# An antibody Fv against HigB1

The target is the probable endoribonuclease HigB1 of Mycobacterium tuberculosis.

Target sequence: MPPPDPAAMGTWKFFRASVDGRPVFKKEFDKLPDQARAALIVLMQRYLVGDLAAGSIKPIRGDILELRWHEANNHFRVLFFRWGQHPVALTAFYKNQQKTPKTKIETALDRQKIWKRAFGDTPPI

Starting Fv, numbered sequentially along each chain: VH: QVQLVQSGAEVKKPGASVKVSCKASGYTFTDYLINWMRQAPGQGLEWMGWILPRKGRTKYADKFQGRVTFTLDTSISTAYMELSRLRSDDTAVYYCARLDLDTTIELDYWGQGTLVTVSS VL: DVVMTQSPLSLPVTLGQPASISCRSSQSENSWPIEFLLHWYLQKPGQSPQLLIYKLSNRFSGVPDRFSGSGSGTDFTLKISRVEAEDVGVYYCMQNLNGVSTFGQGTKLEIK

The predicted pose of the binder on its target:
């Protein structure tokens, strides 16, 4: 995973369906345990500084990426995409169900489309 | 143990440049960001930016973009901050501090500070 | 551009009495889950700042248990249950958000 452009460093954006939309990502993220939230925030900051260990990010489908953390057998995920220099966090979830990353992937893909429709295919200058 | 030792006080004229050093010891230099702050006399702390020694990446506060440069010499575990085109309102104590992204202990160890005085 | 606003800016306290310092972030909580990025520092007279509290409520090594941090949303508080003479100095909150560190203005604690 290439580091961010040194001349322009982005900021994390968090999914909502429109400019005045509800904070959908924040509500999902806030349901995670405190330790998982703290760890994922650390990884989000390390992503911005370009110091993220291999295996902390995994490509999923299309340009959706997965930020990964776990404690014992409890796995926590944030799906995001790169919107220019800005990572946009689309959904956050706990994974101990063998079932469907597919459902979460489809949610992320749908939210990516909604984001681009609401905010543009690329960020404003 | 963990120690950040900065270079000595400097007196400069307006328009000059200053380069402050920060020598780290007691830990693996490349595992921590080095942050730079300053504090004008009687004022609060102001963040100037950071450098990541492992990769040489930098972030500068917008106020200092274009005037400040952070550099490293990893062979002697030393970070440098250079501020150019000095003005009298750049008179301050300049601090380095380390930051650990893994444990989220923010700015846990600070250098002793370097007074830079800018006067005609 | 995050602004951290501290209150009060000057805090005279009688020895042995409690003290409380507030810090507010201008960052909307709807935009960033910010409470885990909030830290407190003490700068004693003539010294460099020293870390007191990290990640909202965790005391740094060697910090007495009379210091505690708390908060939620954009509002954070540092409390000293019984002020001692060695607690004199300027207290700063700081938030690291999107790779940018922002300090509050500082609160000067003095013994009256």

Every structure and outcome here reflects a computational prediction of the interface, not a laboratory measurement.

## The heavy-chain loops and the light-chain rim

The first mutant changes heavy-chain aspartate 102 to leucine and light-chain glutamate 29 to leucine. In the starting design, the initial template, the aspartate forms a salt bridge with target Arg46 and the glutamate grazes target Lys26. This mutant is predicted to bind worse. Heavy-chain Leu102 only brushes target Val42 and Arg46, the other leucine has no stable partner, and the antibody shifts. Removing acids beside basic residues may be responsible.

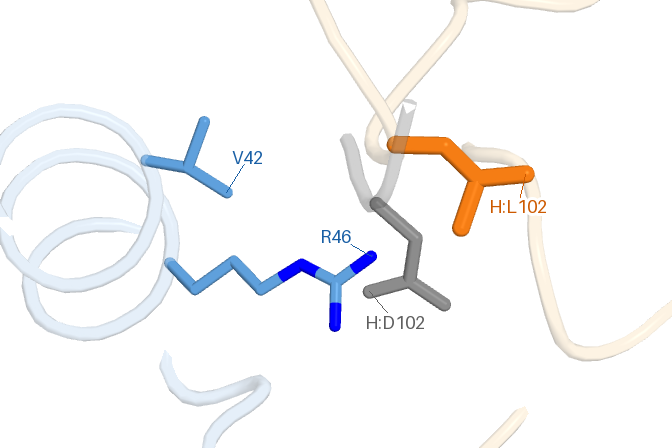
Heavy-chain aspartate 102 (gray) to leucine (orange), with target Val42 and Arg46 in blue. The close-ups each come from a single predicted structure, whose polar contacts are dashed; only those that persist from model to model count as bonds in the text.

Next, heavy-chain lysine 55 goes to asparagine and lysine 59 to tyrosine. The former hydrogen-bonds to the backbone of target Gly50, and the latter rests on target Met9. The pair is predicted to diminish binding. The tyrosine still meets Met9, but the asparagine, perhaps too short, loses the backbone bond. Light-chain Trp32 and Pro33 also give up some hydrophobic packing.

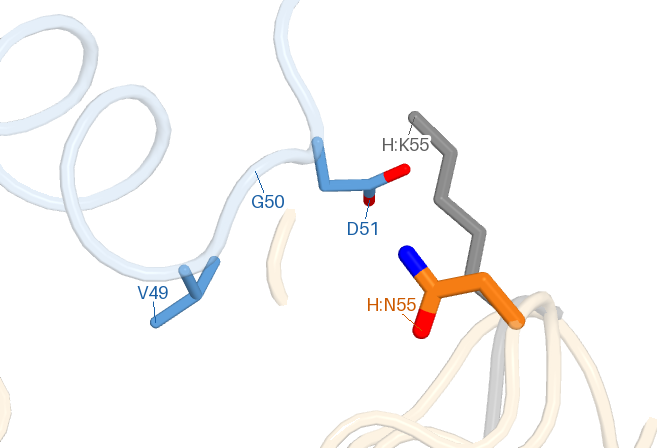
Heavy-chain lysine 55 to asparagine, with target Val49, Gly50 and Asp51.

Heavy-chain tryptophan 50 to leucine comes with light-chain asparagine 30 to methionine. The tryptophan lies against target Met9 and Val49, the asparagine against target Pro23. Predicted binding is worse. The methionine keeps Pro23 and adds a backbone hydrogen bond to target Lys26, but the leucine loses Met9 and scarcely reaches Val49. A broad indole ring probably spans that surface better.

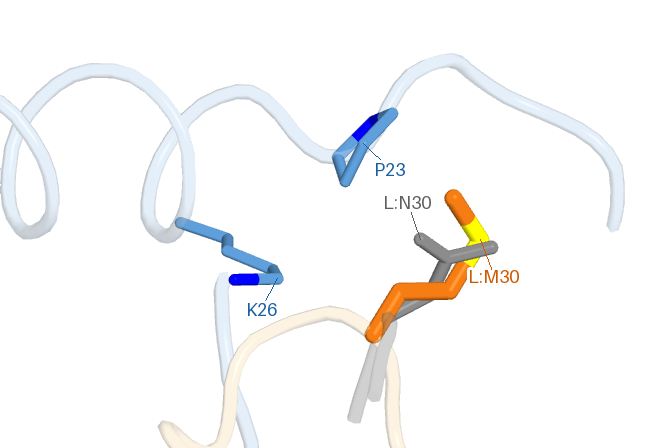
Light-chain asparagine 30 to methionine, beside target Pro23 and Lys26.

## Along the target helix

Another mutant combines heavy-chain isoleucine 105 to phenylalanine with light-chain phenylalanine 36 to tyrosine and leucine 37 to phenylalanine. The isoleucine has no lasting contact; light-chain Phe36 covers target Asp34, Arg37, Ala38 and Ile41, and the leucine shares Ile41. The mutant is predicted to bind about as well as the template, which is retained. The tyrosine hydrogen-bonds to target Arg37 and both new phenylalanines reach target Gln45, gains possibly offset by lost packing on target Trp12, Phe29 and Ala38.

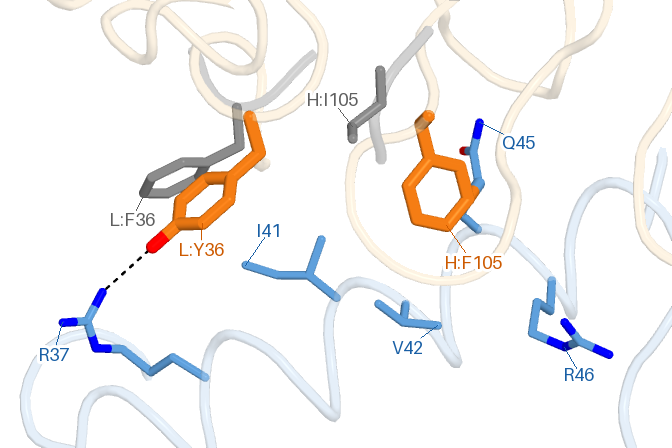
Light-chain phenylalanine 36 to tyrosine and heavy-chain isoleucine 105 to phenylalanine, with the template overlaid on the new pose near target Arg37, Ile41 and Gln45.

From their same seats around target Ile41, light-chain phenylalanine 36 goes to lysine and leucine 37 to methionine. Predicted binding hardly moves. The lysine sits near the like charge of target Arg37, and the methionine skims target Ile41 and Gln45. A new salt bridge from heavy-chain Lys55 to target Asp51 may compensate.

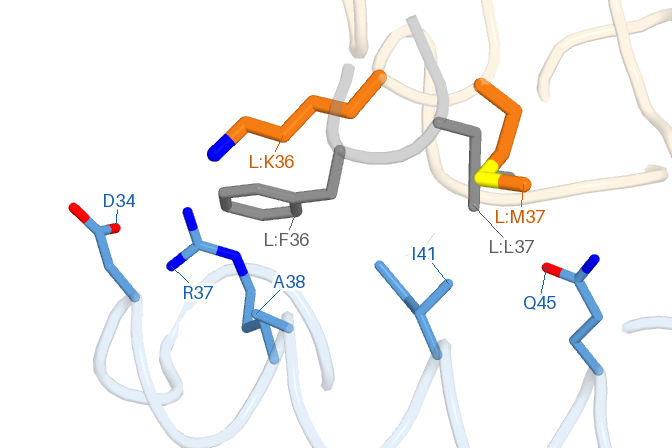
Light-chain phenylalanine 36 to lysine and leucine 37 to methionine, with target Arg37, Ile41 and Gln45.

Heavy-chain leucine 101 to tyrosine and aspartate 102 to glutamate are tried with light-chain glutamate 29 to leucine. The original leucine contacts target Arg46 and Val49, the aspartate pairs with Arg46, and the glutamate brushes target Lys26. Together these changes are predicted to diminish binding. The tyrosine hydrogen-bonds to target Asp51, while the new glutamate keeps the salt bridge but approaches Asp51's negative charge. The antibody shifts, suggesting that the added bulk or repulsion is hard to accommodate.

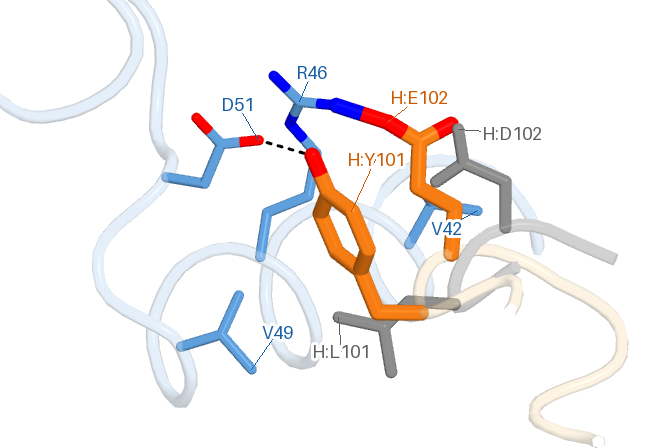
Heavy-chain leucine 101 to tyrosine and aspartate 102 to glutamate, with the template overlaid on the new pose near target Arg46, Val49 and Asp51.

## The target's N-terminal loops

On the light chain, asparagine 30 goes to aspartate, serine 31 to aspartate and glutamate 35 to proline. The asparagine leans on target Pro23, while the serine and glutamate graze target Phe14 and Arg37, respectively. This mutant is predicted to bind much like the template. Light-chain Asp31 forms a salt bridge with target Arg16, but the Pro23 contact and a hydrogen bond to target Trp12 disappear, so gains and losses may cancel.

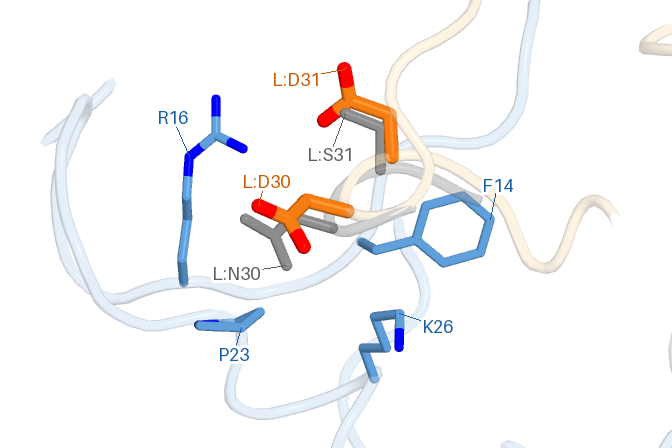
Light-chain serine 31 and asparagine 30, each to aspartate, with target Phe14, Arg16, Pro23 and Lys26.

Heavy-chain tryptophan 50 to tyrosine accompanies heavy-chain arginine 57 to lysine. The tryptophan spans target Met9 and Val49; the arginine touches target Pro6 and hydrogen-bonds to the target backbone at Pro4 and Val49. The result is predicted to bind worse. Both replacements hold only Val49, and in the shifted pose light-chain Trp32 leaves target Trp12 and Phe14. The smaller groups seem less able to tie the target's N-terminal stretch to its helix.

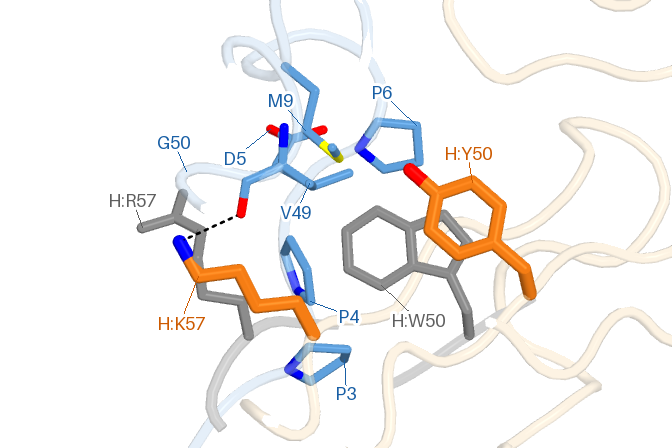
Heavy-chain arginine 57 to lysine and tryptophan 50 to tyrosine, with target Pro4, Pro6, Met9 and Val49.

The next changes are heavy-chain aspartate 100 to asparagine, light-chain asparagine 30 to aspartate and light-chain tryptophan 32 to phenylalanine. The heavy-chain aspartate has no regular target partner, the light-chain asparagine touches target Pro23, and the tryptophan nestles among target Trp12, Phe14 and Met44. This combination is predicted to boost binding and becomes the template. Light-chain Asp30 keeps Pro23, the phenylalanine meets target Trp12, Phe14 and Ile41, and heavy-chain Asn100 stays out of steady contact. Such similar contacts do not explain the gain.

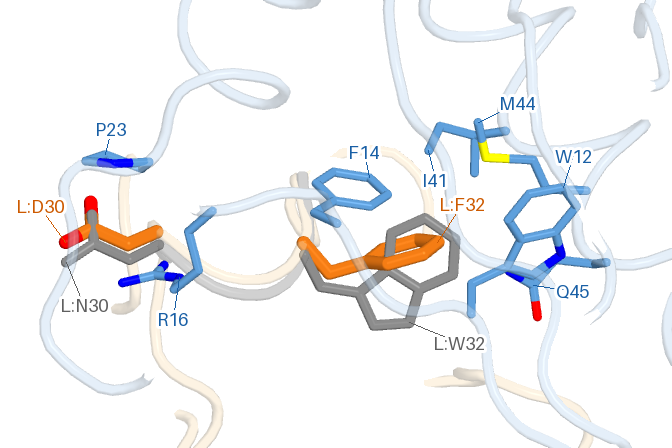
Light-chain tryptophan 32 to phenylalanine and asparagine 30 to aspartate, with target Trp12, Phe14, Pro23 and Ile41.

## Around target Gln45 and Arg46

On this template, heavy-chain leucine 101 goes to threonine and light-chain glycine 99 to alanine. The leucine lies along target Arg46, and the glycine is in faint contact with target Met9 and Gln45. The mutant is predicted to bind better, and both changes carry forward. The alanine's backbone hydrogen-bonds to Gln45, the threonine skims target Val42 and Arg46, and heavy-chain Leu33 reaches target Val49, although heavy-chain Asp102 loses its salt bridge. Less bulk in one loop or less flexibility in the other could improve the fit.

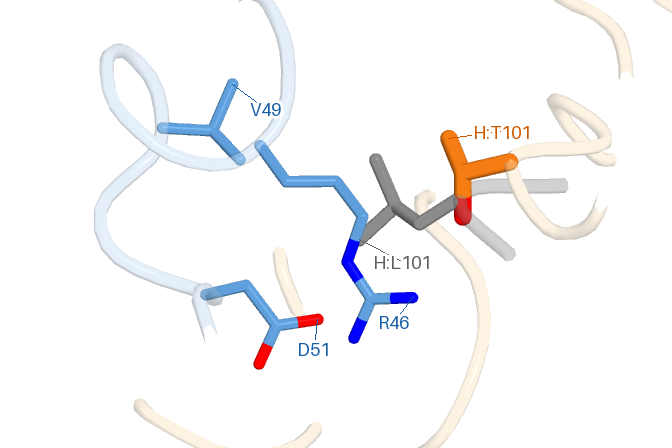
Heavy-chain leucine 101 to threonine, with target Arg46, Val49 and Asp51.

Heavy-chain isoleucine 105 to phenylalanine is now paired with light-chain asparagine 98 to lysine. Here the isoleucine contacts target Val42 and Gln45, while the asparagine touches target Thr11 and Leu48 and bonds through its backbone to Gln45. Predicted binding is essentially unchanged, so the template stands. The ring settles on target Gln45 and Arg46, and the lysine reproduces the asparagine's contacts, which apparently need no side-chain amide.

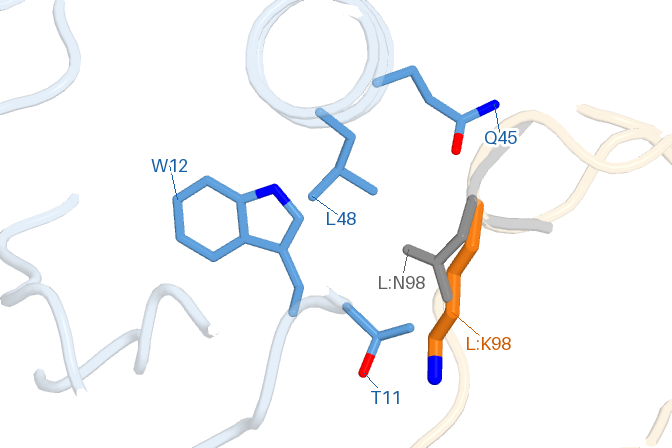
Light-chain asparagine 98 to lysine, with target Thr11, Trp12, Gln45 and Leu48.

Heavy-chain aspartate 31 to asparagine alters a residue that grazes target Asp51, and its companion, light-chain leucine 37 to threonine, alters one resting on target Ile41. The pair is predicted neither to boost nor to diminish binding. The asparagine finds no stable partner and the threonine only brushes target Ile41 and Gln45, suggesting that neither original side chain bears much load.

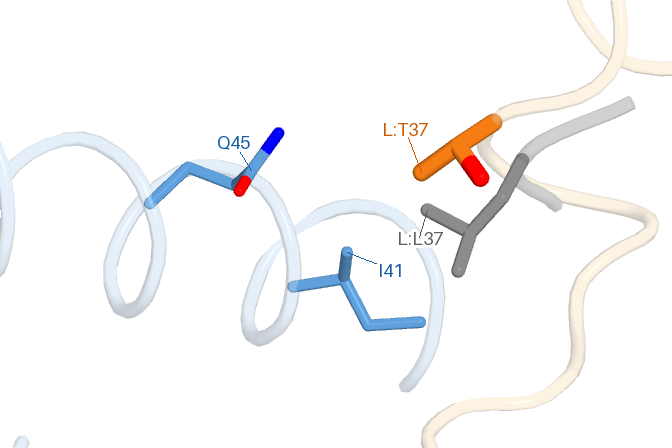
Light-chain leucine 37 to threonine, beside target Ile41 and Gln45.

Another mutant joins heavy-chain isoleucine 105 to leucine with light-chain glutamate 29 to leucine and leucine 38 to phenylalanine. The isoleucine meets target Val42 and Gln45, the glutamate's backbone bonds to target Lys26, and light-chain Leu38 has no consistent contact. Binding is predicted to stay level. Heavy-chain Leu105 adds target Ile41 as light-chain Phe32 loses it, perhaps an even trade, and neither light-chain replacement steadily engages the target.

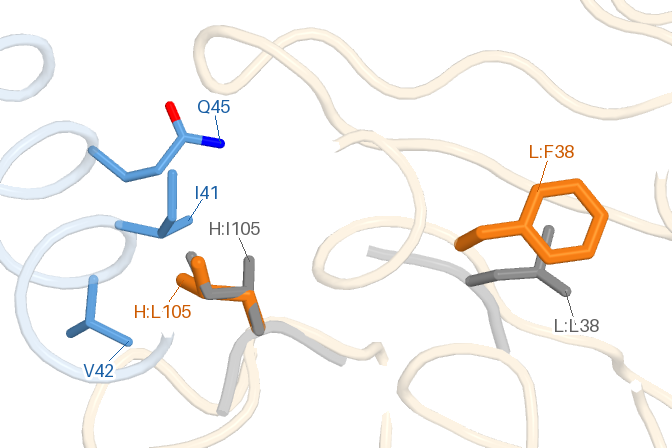
Heavy-chain isoleucine 105 to leucine and light-chain leucine 38 to phenylalanine, with target Ile41, Val42 and Gln45.

## CDR-L1 and the aromatic contacts

Light-chain glutamate 29 goes to glutamine and aspartate 30 to arginine. The glutamate makes its backbone bond to target Lys26; the aspartate touches target Pro23 and, in this template, forms a salt bridge with target Arg16. The mutant is predicted to bind comparably and is not kept. The new arginine faces the like charge of Arg16, but its hydrogen bonds to the target backbone at Val19 and Gly21 may repay that cost.

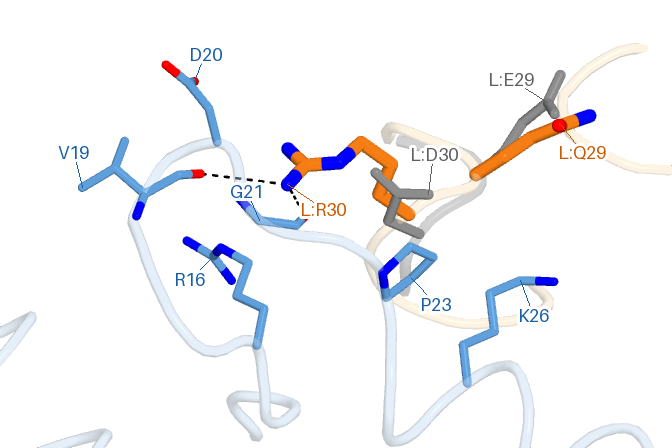
Light-chain aspartate 30 to arginine and glutamate 29 to glutamine, with target Arg16, Val19, Gly21 and Lys26.

Heavy-chain isoleucine 105 to phenylalanine is combined with light-chain phenylalanine 32 to tryptophan and phenylalanine 36 to tyrosine. The isoleucine sits on target Val42 and Gln45, light-chain Phe32 on target Trp12, Phe14, Ile41 and Met44, and light-chain Phe36 on target Asp34, Arg37, Ala38 and Ile41. These changes are predicted to boost binding, and all enter the template. The tyrosine preserves the old packing and adds hydrogen bonds to Asp34 and Arg37, while the tryptophan meets Trp12 and Ile41. Heavy-chain Phe105 lies against target Gln45 and Arg46, and heavy-chain Asp102 regains its salt bridge. A ring bearing a hydroxyl plausibly suits this partly charged helix, though no change is isolated. In the earlier, neutral mutant with both Tyr36 and Phe105 in the binder, the tyrosine packs less fully, perhaps because of its bulkier neighbor.

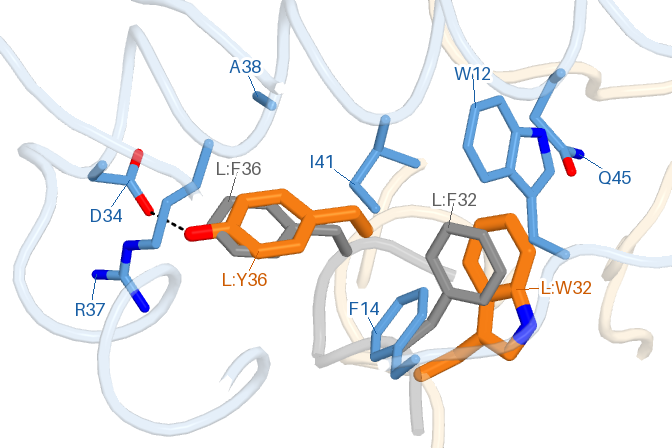
Light-chain phenylalanine 32 to tryptophan and phenylalanine 36 to tyrosine, with target Trp12, Asp34, Arg37 and Ile41.

Heavy-chain tryptophan 50 to valine and light-chain tryptophan 32 to valine replace the rings on target Met9 and Val49 and on target Trp12 and Ile41, respectively. This mutant is predicted to bind worse than the template. The heavy-chain valine hardly reaches Met9, and the light-chain valine settles on target Phe14, Phe29 and Ile41. The antibody moves, and heavy-chain Leu52 and Arg54 lose their hold on target Asp51. Valine is probably too small for one or both sites.

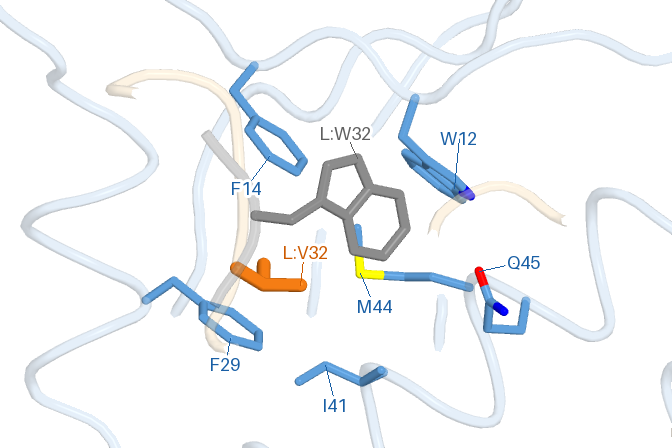
Light-chain tryptophan 32 to valine, with target Trp12, Phe14, Phe29 and Ile41.

## The interface as a whole

The best design differs from the start by heavy-chain Asn100, Thr101 and Phe105 and light-chain Asp30, Tyr36 and Ala99. It is predicted to bind far better than the start, with a confidently modelled interface.

Its sequence: VH: QVQLVQSGAEVKKPGASVKVSCKASGYTFTDYLINWMRQAPGQGLEWMGWILPRKGRTKYADKFQGRVTFTLDTSISTAYMELSRLRSDDTAVYYCARLNTDTTFELDYWGQGTLVTVSS VL: DVVMTQSPLSLPVTLGQPASISCRSSQSEDSWPIEYLLHWYLQKPGQSPQLLIYKLSNRFSGVPDRFSGSGSGTDFTLKISRVEAEDVGVYYCMQNLNAVSTFGQGTKLEIK

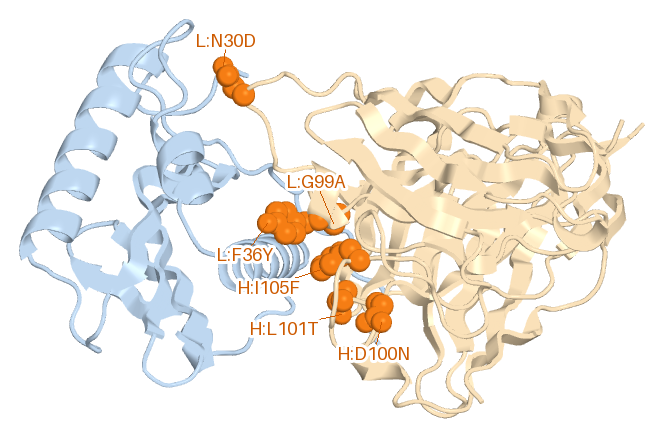
The final complex, with the target pale blue, the binder pale orange and side chains that differ from the start as orange spheres.

Because the changes come in groups, lessons about single positions are inferences. The predictions favor aromatic anchors: heavy-chain Trp50 across target Met9 and Val49, and tryptophan or phenylalanine at light-chain 32 against target Trp12 and Ile41, supported by light-chain Pro33. Along the helix they favor light-chain Tyr36 at target Asp34 and Arg37, a hydrophobic heavy-chain 105 at target Gln45, and compact heavy-chain Thr101 beside acidic Asp102 at target Arg46. Long, basic heavy-chain Arg54, Lys55 and Arg57 secure target Asp51 and the nearby backbone, while light-chain Asn96 and Asn98 hydrogen-bond to target Gln45.

Light-chain positions 30 and 37 appear tolerant. The predictions disfavor mutants that shrink heavy-chain Trp50, shorten heavy-chain Lys55 or Arg57, make heavy-chain 102 hydrophobic, or enlarge heavy-chain 101 and 102 together.